# Mutating an antibody against a MIP18 family-like protein

The target was a MIP18 family-like domain-containing protein from Pseudomonadota.

Target sequence: MIRAEAMSEPENATVCDSIRDALRMIIDPELGRNIVDLGLIYDVSVEDGGIAHVTMTTTTKGCPASEYLKEAVRNCVWYVPGVEYAEVRLTYEPAWTPDMMAG

Starting antibody Fv, numbered sequentially along each chain: VH: EVQLVESGGGLVQPGGSLRLSCAASGFTLGDYRIHWVRQAPGKGLEWVAYILPVKDRLSYADSVKGRFTISADTSKNTAYLQMNSLRAEDTAVYYCARLPDYGLHEEDLKSNYWGQGTLVTVSS VL: DIQMTQSPSSLSASVGDRVTITCRASQSTSYGLAWYQQKPGKAPKLLIYSDDKLKSGVPSRFSGSRSGTDFTLTISSLQPEDFATYYCQQPGSYGRVTFGQGTKVEIK

Here is the predicted structure of the unmutated complex.
């Protein structure tokens, strides 16, 4: 059902929480765990107007899985309520280590 | 090839109604923000409304809110603009378009797809 | 909504002139600005997106820039085919687009 009016801007902190929740649906193909619990999401922020910024890494630098995961994150975040645009930055500074995993 | 084709324009009296259609080909209309933009004779561009079916989002310019209704039939790959309570100042060429906007794909930042336009004349 | 105030509304120039057109946003925005060229009877043609990025196929004499809430389109050396009307477009929050009122560039 198509809404009759543009949704009001939700609080940015609530949108960031929703982004992290949604990203738990993405499974790292190498380790078989979700990318949030693996510590692959370094930062999530949302600017006014719904521009989401996600900084992420992968366990292995520079392979095709990195591009796949980056696109999966971008798609996932864009569908989160309150997100109008998703900008995803892949970084290896710092490099990922197993100590970054939840648990 | 991405194409947008408007239809449904014509001459109508003040207070009357028209329905414009925007038939899309070369892409799945329901996945993109489809805008209506109008241009009165000799005047500038004025944004009217958009619909984004996949996110259940739509919005209207204040000048048309309450009088115009945007909709889409994704099975026909077509968007519509129902225009009621028409006024002389609604006289314009109406375009449907995919514009530079913040969408799912990076290409959306540089989208530039416009129909040929359809003329709506509101005159006694 | 963010209003875009475009100036000048018209200008006269000669081939080879440097032409500058400005849009000012009514408040700060993170959204990138687009610039269009429109000739009579035609739909607008995108020149610049994201403030300063050239659309494919657009000559390099066109450039865009941003300083705060001021956005500028520059044509470094005007060519005969550049006589047209120019519009800025701000994509706006949640897809609510705003256009500047236009700048008509006429031959002197």

All structures and binding effects described here were computed, so they are predictions and not laboratory measurements.

## 1. Heavy-chain Lys55 and His105

The first variant changed heavy-chain lysine 55 to tyrosine and histidine 105 to glutamine. Lys55, in CDR-H2, hydrogen-bonded to the backbone of target Trp78 and Val83 and lay against Trp78 and Tyr79. His105, in CDR-H3, only grazed target Arg74.

What happened to predicted binding was that it fell sharply. The complex could not be modelled reliably. Lysine's amine suits exposed backbone carbonyls, so its loss was a plausible cause, though the two mutations were not separated.

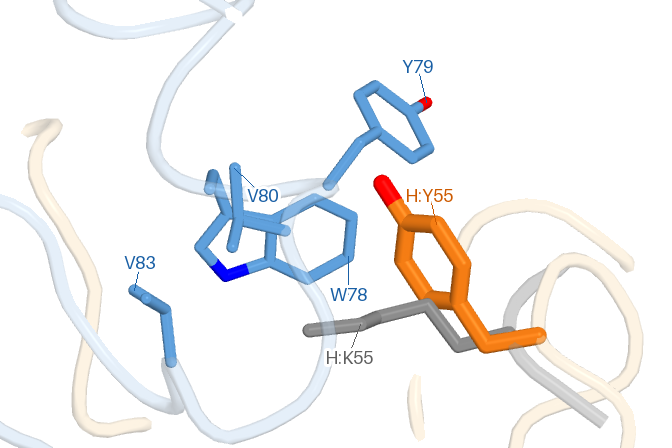
Heavy-chain lysine 55 to tyrosine, laid onto the earlier pose by target Trp78, Tyr79, Val80 and Val83, with the old side chain gray, the new one orange and target residues blue. Throughout, dashed lines are the polar contacts of just the one model drawn; a bond that most other predictions lack is treated as absent in the text.

## 2. Heavy-chain Leu58

Heavy-chain leucine 58, which rested on target Ile2 and Ala4 from CDR-H2, was changed to tyrosine.

The mutation appeared to have little effect on predicted binding and was not kept. Tyr58 just brushed target Glu5, and heavy-chain Leu104 lost contact with target Tyr79. The leucine's hold on the target's N-terminus probably contributed little.

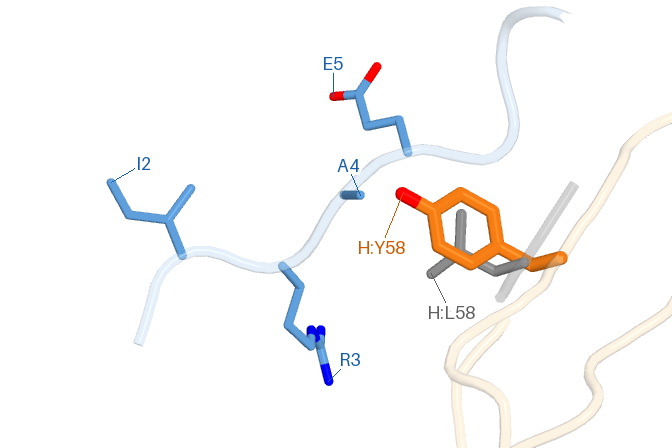
Heavy-chain leucine 58 to tyrosine, with target Ile2, Arg3, Ala4 and Glu5.

## 3. Heavy-chain Leu58 again

Next came heavy-chain leucine 58 to arginine, putting a charge in place of the side chain that touched target Ile2 and Ala4.

This binder was predicted to stick about as well as the starting design, which remained the best so far. Arg58 found no lasting partner, the pose shifted, and heavy-chain Leu104 again left target Tyr79. With aliphatic, aromatic and charged residues performing alike, position 58 looked dispensable.

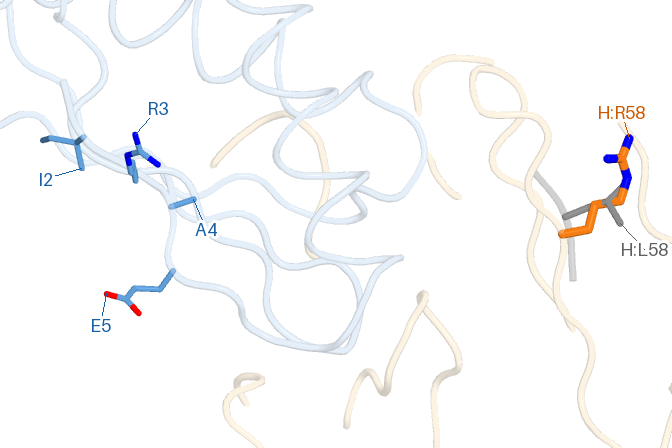
Heavy-chain leucine 58 to arginine, with target Ile2, Arg3, Ala4 and Glu5.

## 4. Heavy-chain Gly103

This variant changed heavy-chain glycine 103 to tyrosine. The glycine, in CDR-H3, hydrogen-bonded through its backbone to target Trp78.

Modelled binding worsened, and the mutation was dropped. No dependable arrangement of the complex emerged. Glycine permits close approaches and unusual backbone angles, either of which a large ring may have prevented.

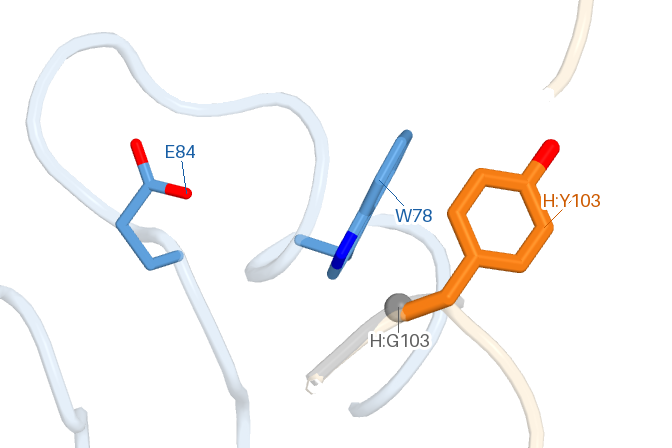
Heavy-chain glycine 103 to tyrosine, with target Trp78 and Glu84.

## 5. Heavy-chain Arg57

Heavy-chain arginine 57, a CDR-H2 residue salt-bridged to target Glu84, was changed to lysine.

Set against the best design so far, the variant's predicted binding was judged equivalent, and arginine stayed. Lys57 formed the same salt bridge, suggesting that nothing here depended on arginine's particular shape.

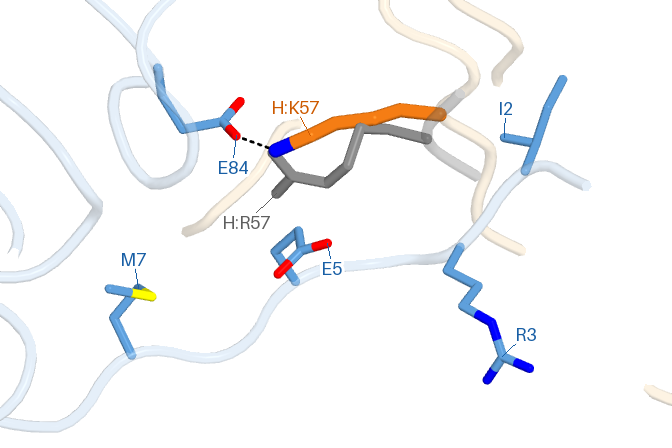
Heavy-chain arginine 57 to lysine, with target Ile2, Arg3, Glu5, Met7 and Glu84.

## 6. Light-chain Pro91

Light-chain proline 91, in CDR-L3, had no consistent contact with the target. It was changed to arginine.

Predicted binding went up, making this the best design so far. Arg91 formed a salt bridge with target Glu84, while heavy-chain Leu52 slipped off target Trp78. The likely gain came from giving an idle position a long, positive side chain that could reach an acidic one.

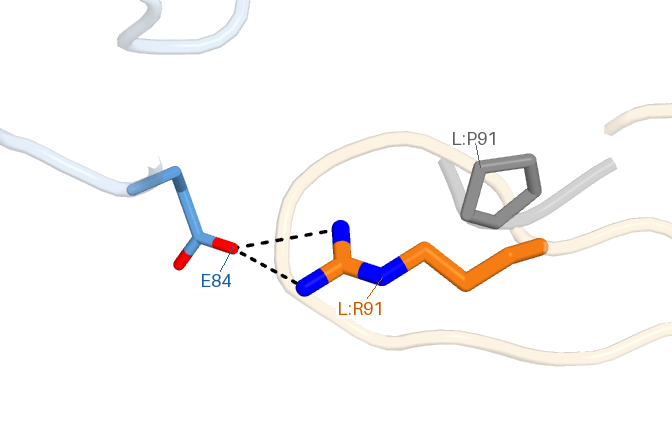
Light-chain proline 91 to arginine, with target Glu84.

## 7. Heavy-chain Leu104 and light-chain Tyr31

Heavy-chain leucine 104 to proline was paired with light-chain tyrosine 31 to phenylalanine. Leu104, in CDR-H3, made a backbone hydrogen bond to target Arg74 and lay along Asn75, Trp78 and Tyr79 on the same helix. Tyr31, in CDR-L1, touched target Ile51 and hydrogen-bonded to the backbone of Gly49.

The pair appeared to improve modelled binding greatly, and both were carried forward. In a shifted pose, Pro104 sat against target Trp78, and Phe31 against Ile51 and Tyr85. Heavy-chain Leu52 regained Trp78, and heavy-chain Arg33 added contacts with Tyr85 and the Glu84 backbone. Light-chain Arg91 and Tyr94 lost their interactions with Glu84.

Proline may have stiffened the loop, and phenylalanine may have suited a hydrophobic patch, but neither could be credited alone.

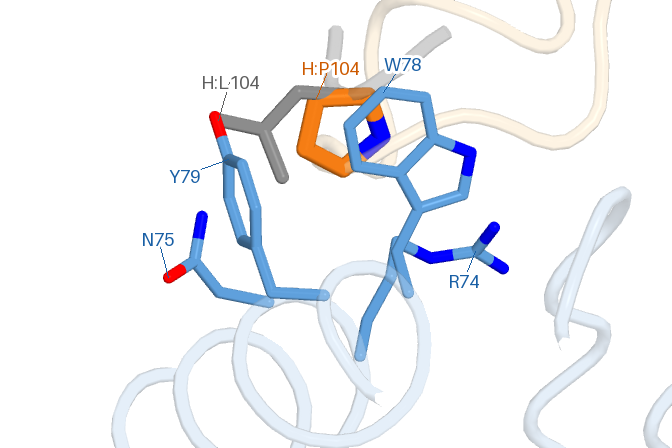
Heavy-chain leucine 104 to proline, with target Arg74, Asn75, Trp78 and Tyr79.

## 8. Light-chain Phe31 and Arg91

This variant changed light-chain phenylalanine 31 to asparagine and returned light-chain arginine 91 to proline. Phe31 touched target Ile51 and Tyr85, and Arg91 now also leaned on Tyr85.

The binder was predicted to stick less well than the best design so far and was set aside. Both new residues kept those contacts and added hydrogen bonds, Asn31 to target Glu87 and Pro91 to Tyr85 through the backbone. However, heavy-chain Glu106 lost its salt bridge to target Arg74 and sat near the acidic Glu67 and Glu71, while heavy-chain Arg33 left Tyr85. Those costs apparently outweighed the added bonds.

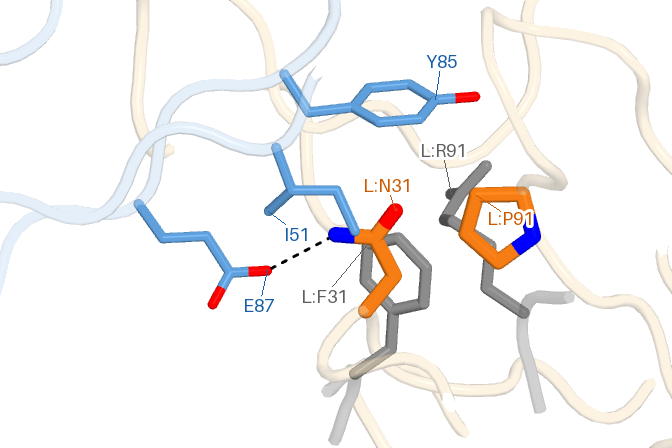
Light-chain phenylalanine 31 to asparagine and arginine 91 to proline, with target Ile51, Tyr85 and Glu87.

## 9. Heavy-chain Leu52

Heavy-chain leucine 52, which met target Trp78 from CDR-H2, was changed to isoleucine.

Computed binding worsened greatly, so leucine stayed. Ile52 still reached Trp78, but the pose moved. Heavy-chain Arg33 lost its contacts with target Tyr85 and the Glu84 backbone, and heavy-chain Arg57 no longer lay against Glu84. Isoleucine branches closer to the backbone, which may have been enough to misalign its neighbors.

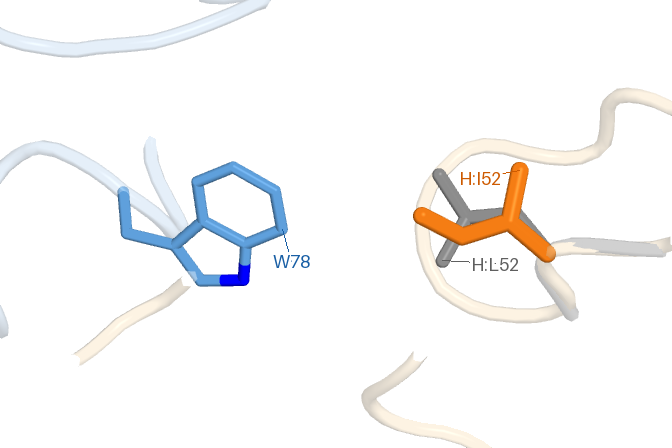
Heavy-chain leucine 52 to isoleucine by target Trp78, with the old binder laid onto the new pose.

## 10. Heavy-chain Lys55 and light-chain Gly95

Heavy-chain lysine 55 to valine came with light-chain glycine 95 to phenylalanine. Lys55 lay against target Trp78 and bonded to its backbone and that of Val83. Gly95, in CDR-L3, made a backbone hydrogen bond to target Tyr85.

Compared with the best design so far, predicted binding was judged far worse, and the pair was discarded. The complex had no trustworthy structure. Valine cannot replace lysine's hydrogen bonds, and phenylalanine may have crowded Tyr85, so either could have been responsible.

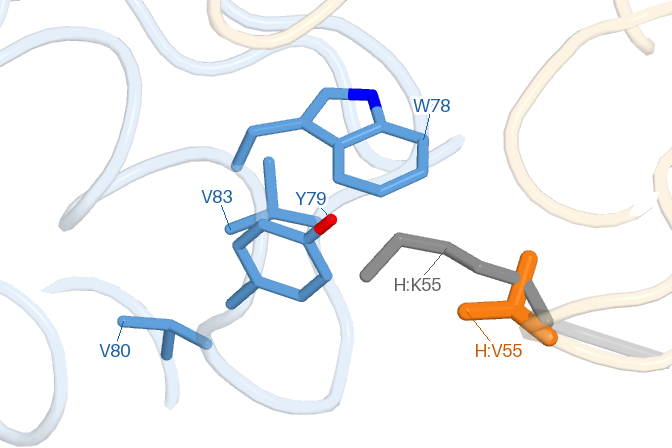
Heavy-chain lysine 55 to valine, laid onto the earlier pose, with target Trp78, Tyr79, Val80 and Val83.

## 11. Heavy-chain Gly103 and light-chain Tyr94

Heavy-chain glycine 103 to tyrosine returned, this time with light-chain tyrosine 94 to glutamine. Gly103 now only skimmed target Arg74, Trp78 and Ala86, while Tyr94, in CDR-L3, rested on target Gly49.

Predicted binding went down steeply, and neither mutation was kept. Again the antibody could not be placed with confidence. This fit the idea that position 103 had no room for a ring, although losing Tyr94 may have added to the damage.

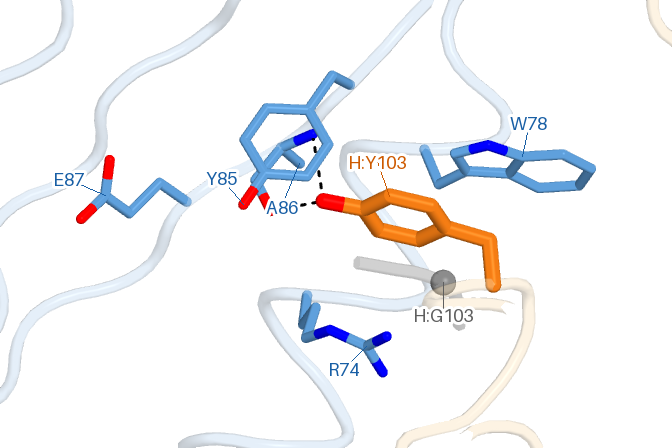
Heavy-chain glycine 103 to tyrosine, with target Arg74, Trp78, Tyr85, Ala86 and Glu87.

## 12. Heavy-chain Arg57 again

Heavy-chain arginine 57 was changed to serine. The arginine lay along target Glu84 and formed a salt bridge with it.

The mutation appeared to improve predicted binding, giving a new best design so far. Ser57 hydrogen-bonded to Glu84, light-chain Tyr94 picked up target Glu5, and heavy-chain Glu106 came near the like-charged target Glu71.

Heavy-chain Arg33 already paired with Glu84, so a second positive charge may have been unnecessary. Lysine had preserved both length and charge to no benefit, whereas serine perhaps eased crowding while keeping a polar contact.

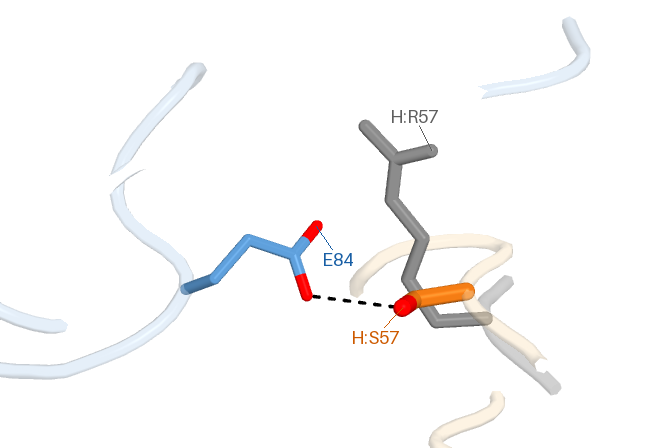
Heavy-chain arginine 57 to serine, with target Glu84.

## 13. Heavy-chain Leu52 and Glu106

This variant combined heavy-chain leucine 52 to lysine with glutamate 106 to proline. Leu52 touched target Trp78. Glu106, in CDR-H3, formed salt bridges with target Lys70 and Arg74 and a backbone hydrogen bond to Glu71, despite their shared charge.

The binder was predicted to stick far less well than the best design so far and was abandoned. No reliable binding mode was found. Putting a charge at a hydrophobic contact and removing the partner of two basic residues were both plausible causes.

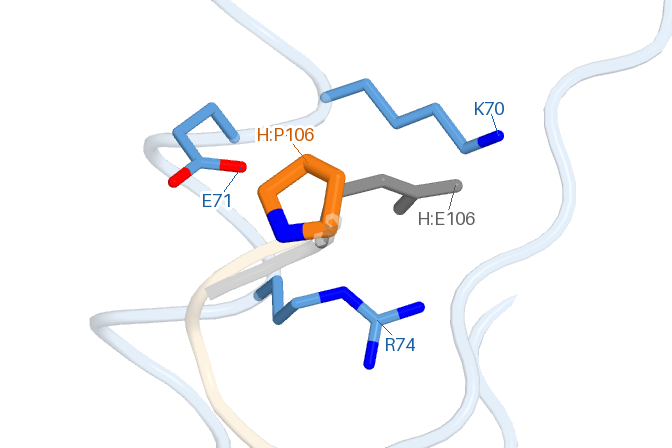
Heavy-chain glutamate 106 to proline, laid onto the earlier pose, with target Lys70, Glu71 and Arg74.

## 14. Heavy-chain Tyr102

Heavy-chain tyrosine 102, in CDR-H3, was changed to serine. It lay across Tyr85 and Glu87 on a target strand and shared a backbone-to-backbone hydrogen bond with Ala86.

Modelled binding worsened, and tyrosine was retained. Ser102 still touched Tyr85 and bonded to the Ala86 backbone, but it missed Glu87. Heavy-chain Pro104 also lost its backbone bond with target Asn75. The ring probably both covered the strand and steadied the loop.

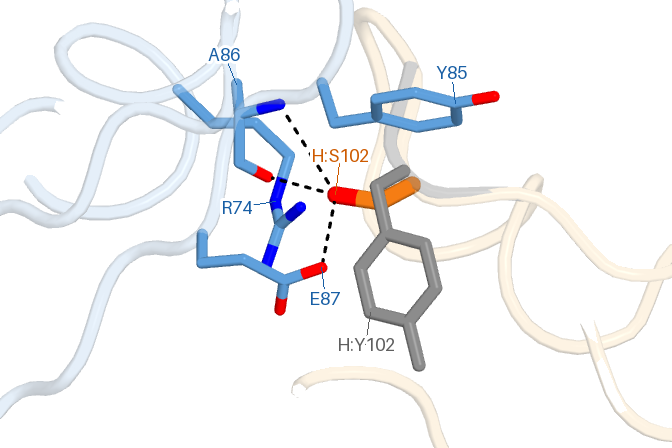
Heavy-chain tyrosine 102 to serine, with target Arg74, Tyr85, Ala86 and Glu87.

## 15. Heavy-chain Tyr50 and Glu106

Heavy-chain tyrosine 50 to histidine was joined by glutamate 106 to lysine. Tyr50, in CDR-H2, lightly touched target Glu84 and Tyr85, while Glu106 bridged target Lys70 and Arg74.

Against the best design so far, computed binding was judged much worse, so neither was adopted. His50 made no stable contact, and Lys106 only grazed target Glu71 and Arg74. Heavy-chain Arg33 lost target Tyr85 and the Glu84 backbone, and a few new contacts along the target helix did not compensate. Reversing the charge beside two basic residues was a likely cause, though it was not tested alone.

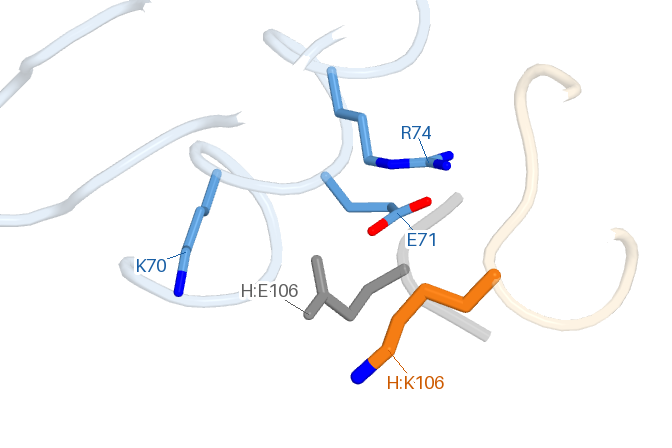
Heavy-chain glutamate 106 to lysine, with target Lys70, Glu71 and Arg74.

## 16. Heavy-chain Asp31 and Arg33

Two heavy-chain mutations fell in CDR-H1: aspartate 31 to glycine and arginine 33 to alanine. Asp31 just brushed target Trp78. Arg33 held target Glu84 by both a salt bridge and a hydrogen bond to its backbone, and leaned on Tyr85.

Predicted binding dropped sharply, and the variant was not kept. Neither new residue engaged the target. Heavy-chain Ser57 lost Glu84, and heavy-chain Tyr102 lost target Ala86 and Glu87. Light-chain Arg91 regained its bridge to Glu84 without rescuing the result. Given its many interactions, Arg33 was probably the greater loss.

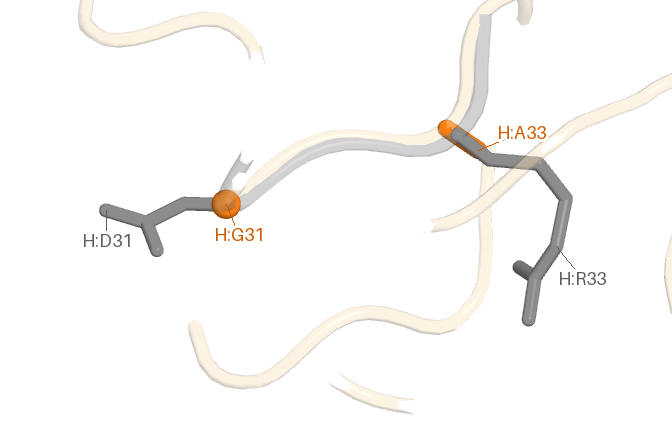
Heavy-chain arginine 33 to alanine and aspartate 31 to glycine, with the old binder laid onto the new pose and no target residue close enough to draw.

## 17. Heavy-chain His105 and light-chain Phe31

Heavy-chain histidine 105 to phenylalanine was paired with light-chain phenylalanine 31 to tyrosine. His105 now hydrogen-bonded to target Glu71, and Phe31 touched target Ile51 and Tyr85.

The pair appeared to impair predicted binding severely and was left out. Phe105, unable to form that bond, only skimmed target Glu71, Arg74 and Asn75. Tyr31 kept both contacts, and heavy-chain Tyr102 gained one with target Ala86. The lost bond or the restored hydroxyl may have mattered, but the contacts did not fully explain so large a drop.

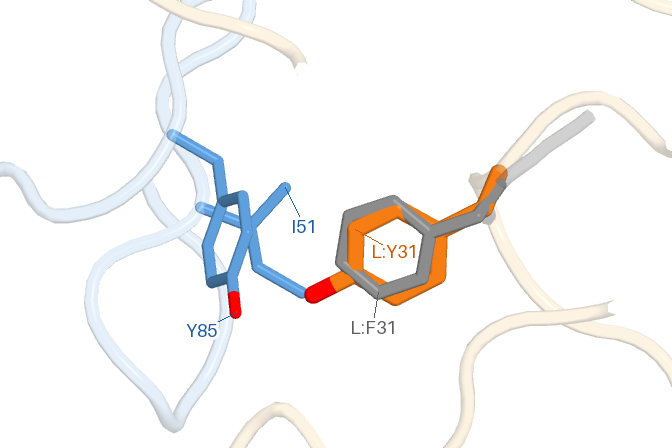
Light-chain phenylalanine 31 to tyrosine, with target Ile51 and Tyr85.

## The best design and what the target favored

Variant 12 was the best overall, with a confidently modelled interface and far better predicted binding than the start. It carried heavy-chain arginine 57 to serine and leucine 104 to proline, plus light-chain tyrosine 31 to phenylalanine and proline 91 to arginine.

Final sequence: VH: EVQLVESGGGLVQPGGSLRLSCAASGFTLGDYRIHWVRQAPGKGLEWVAYILPVKDSLSYADSVKGRFTISADTSKNTAYLQMNSLRAEDTAVYYCARLPDYGPHEEDLKSNYWGQGTLVTVSS VL: DIQMTQSPSSLSASVGDRVTITCRASQSTSFGLAWYQQKPGKAPKLLIYSDDKLKSGVPSRFSGSRSGTDFTLTISSLQPEDFATYYCQQRGSYGRVTFGQGTKVEIK

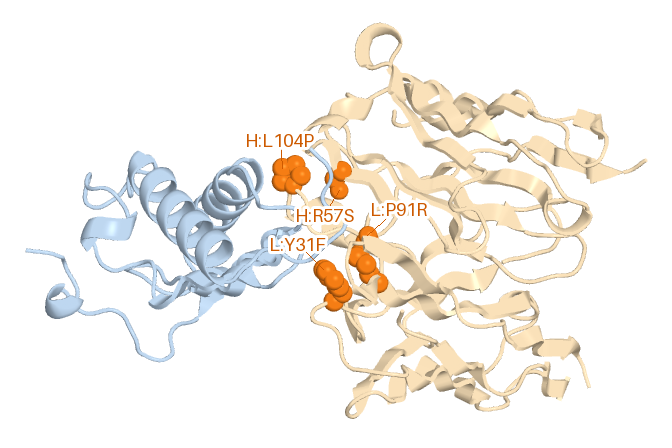
The final complex, with the target pale blue, the binder pale orange and the side chains that differ from the start as orange spheres.

Around target Trp78, the predictions favored closely fitting nonpolar residues at heavy-chain Leu52, Val54 and Pro104, with Lys55 donating hydrogen bonds to the nearby target backbone. Further along that helix, they favored an acid at heavy-chain 106 for target Lys70 and Arg74, and a hydrogen-bonding side chain at 105 for Glu71, although those preferences rested on paired mutations.

At target Glu84, they favored heavy-chain Arg33 supported by a small polar residue at 57. The adjoining Tyr85 was best covered by the rings of heavy-chain Tyr102 and light-chain Phe31, the latter also meeting target Ile51, along with light-chain Arg91.

Heavy-chain 58 offered little to gain. The predictions argued against bulk at heavy-chain 103, shrinking Tyr102, and even the isoleucine swap at 52. Every variant that replaced heavy-chain Arg33, Lys55 or Glu106 also fared far worse, always alongside a second mutation, making them the charges to leave in place.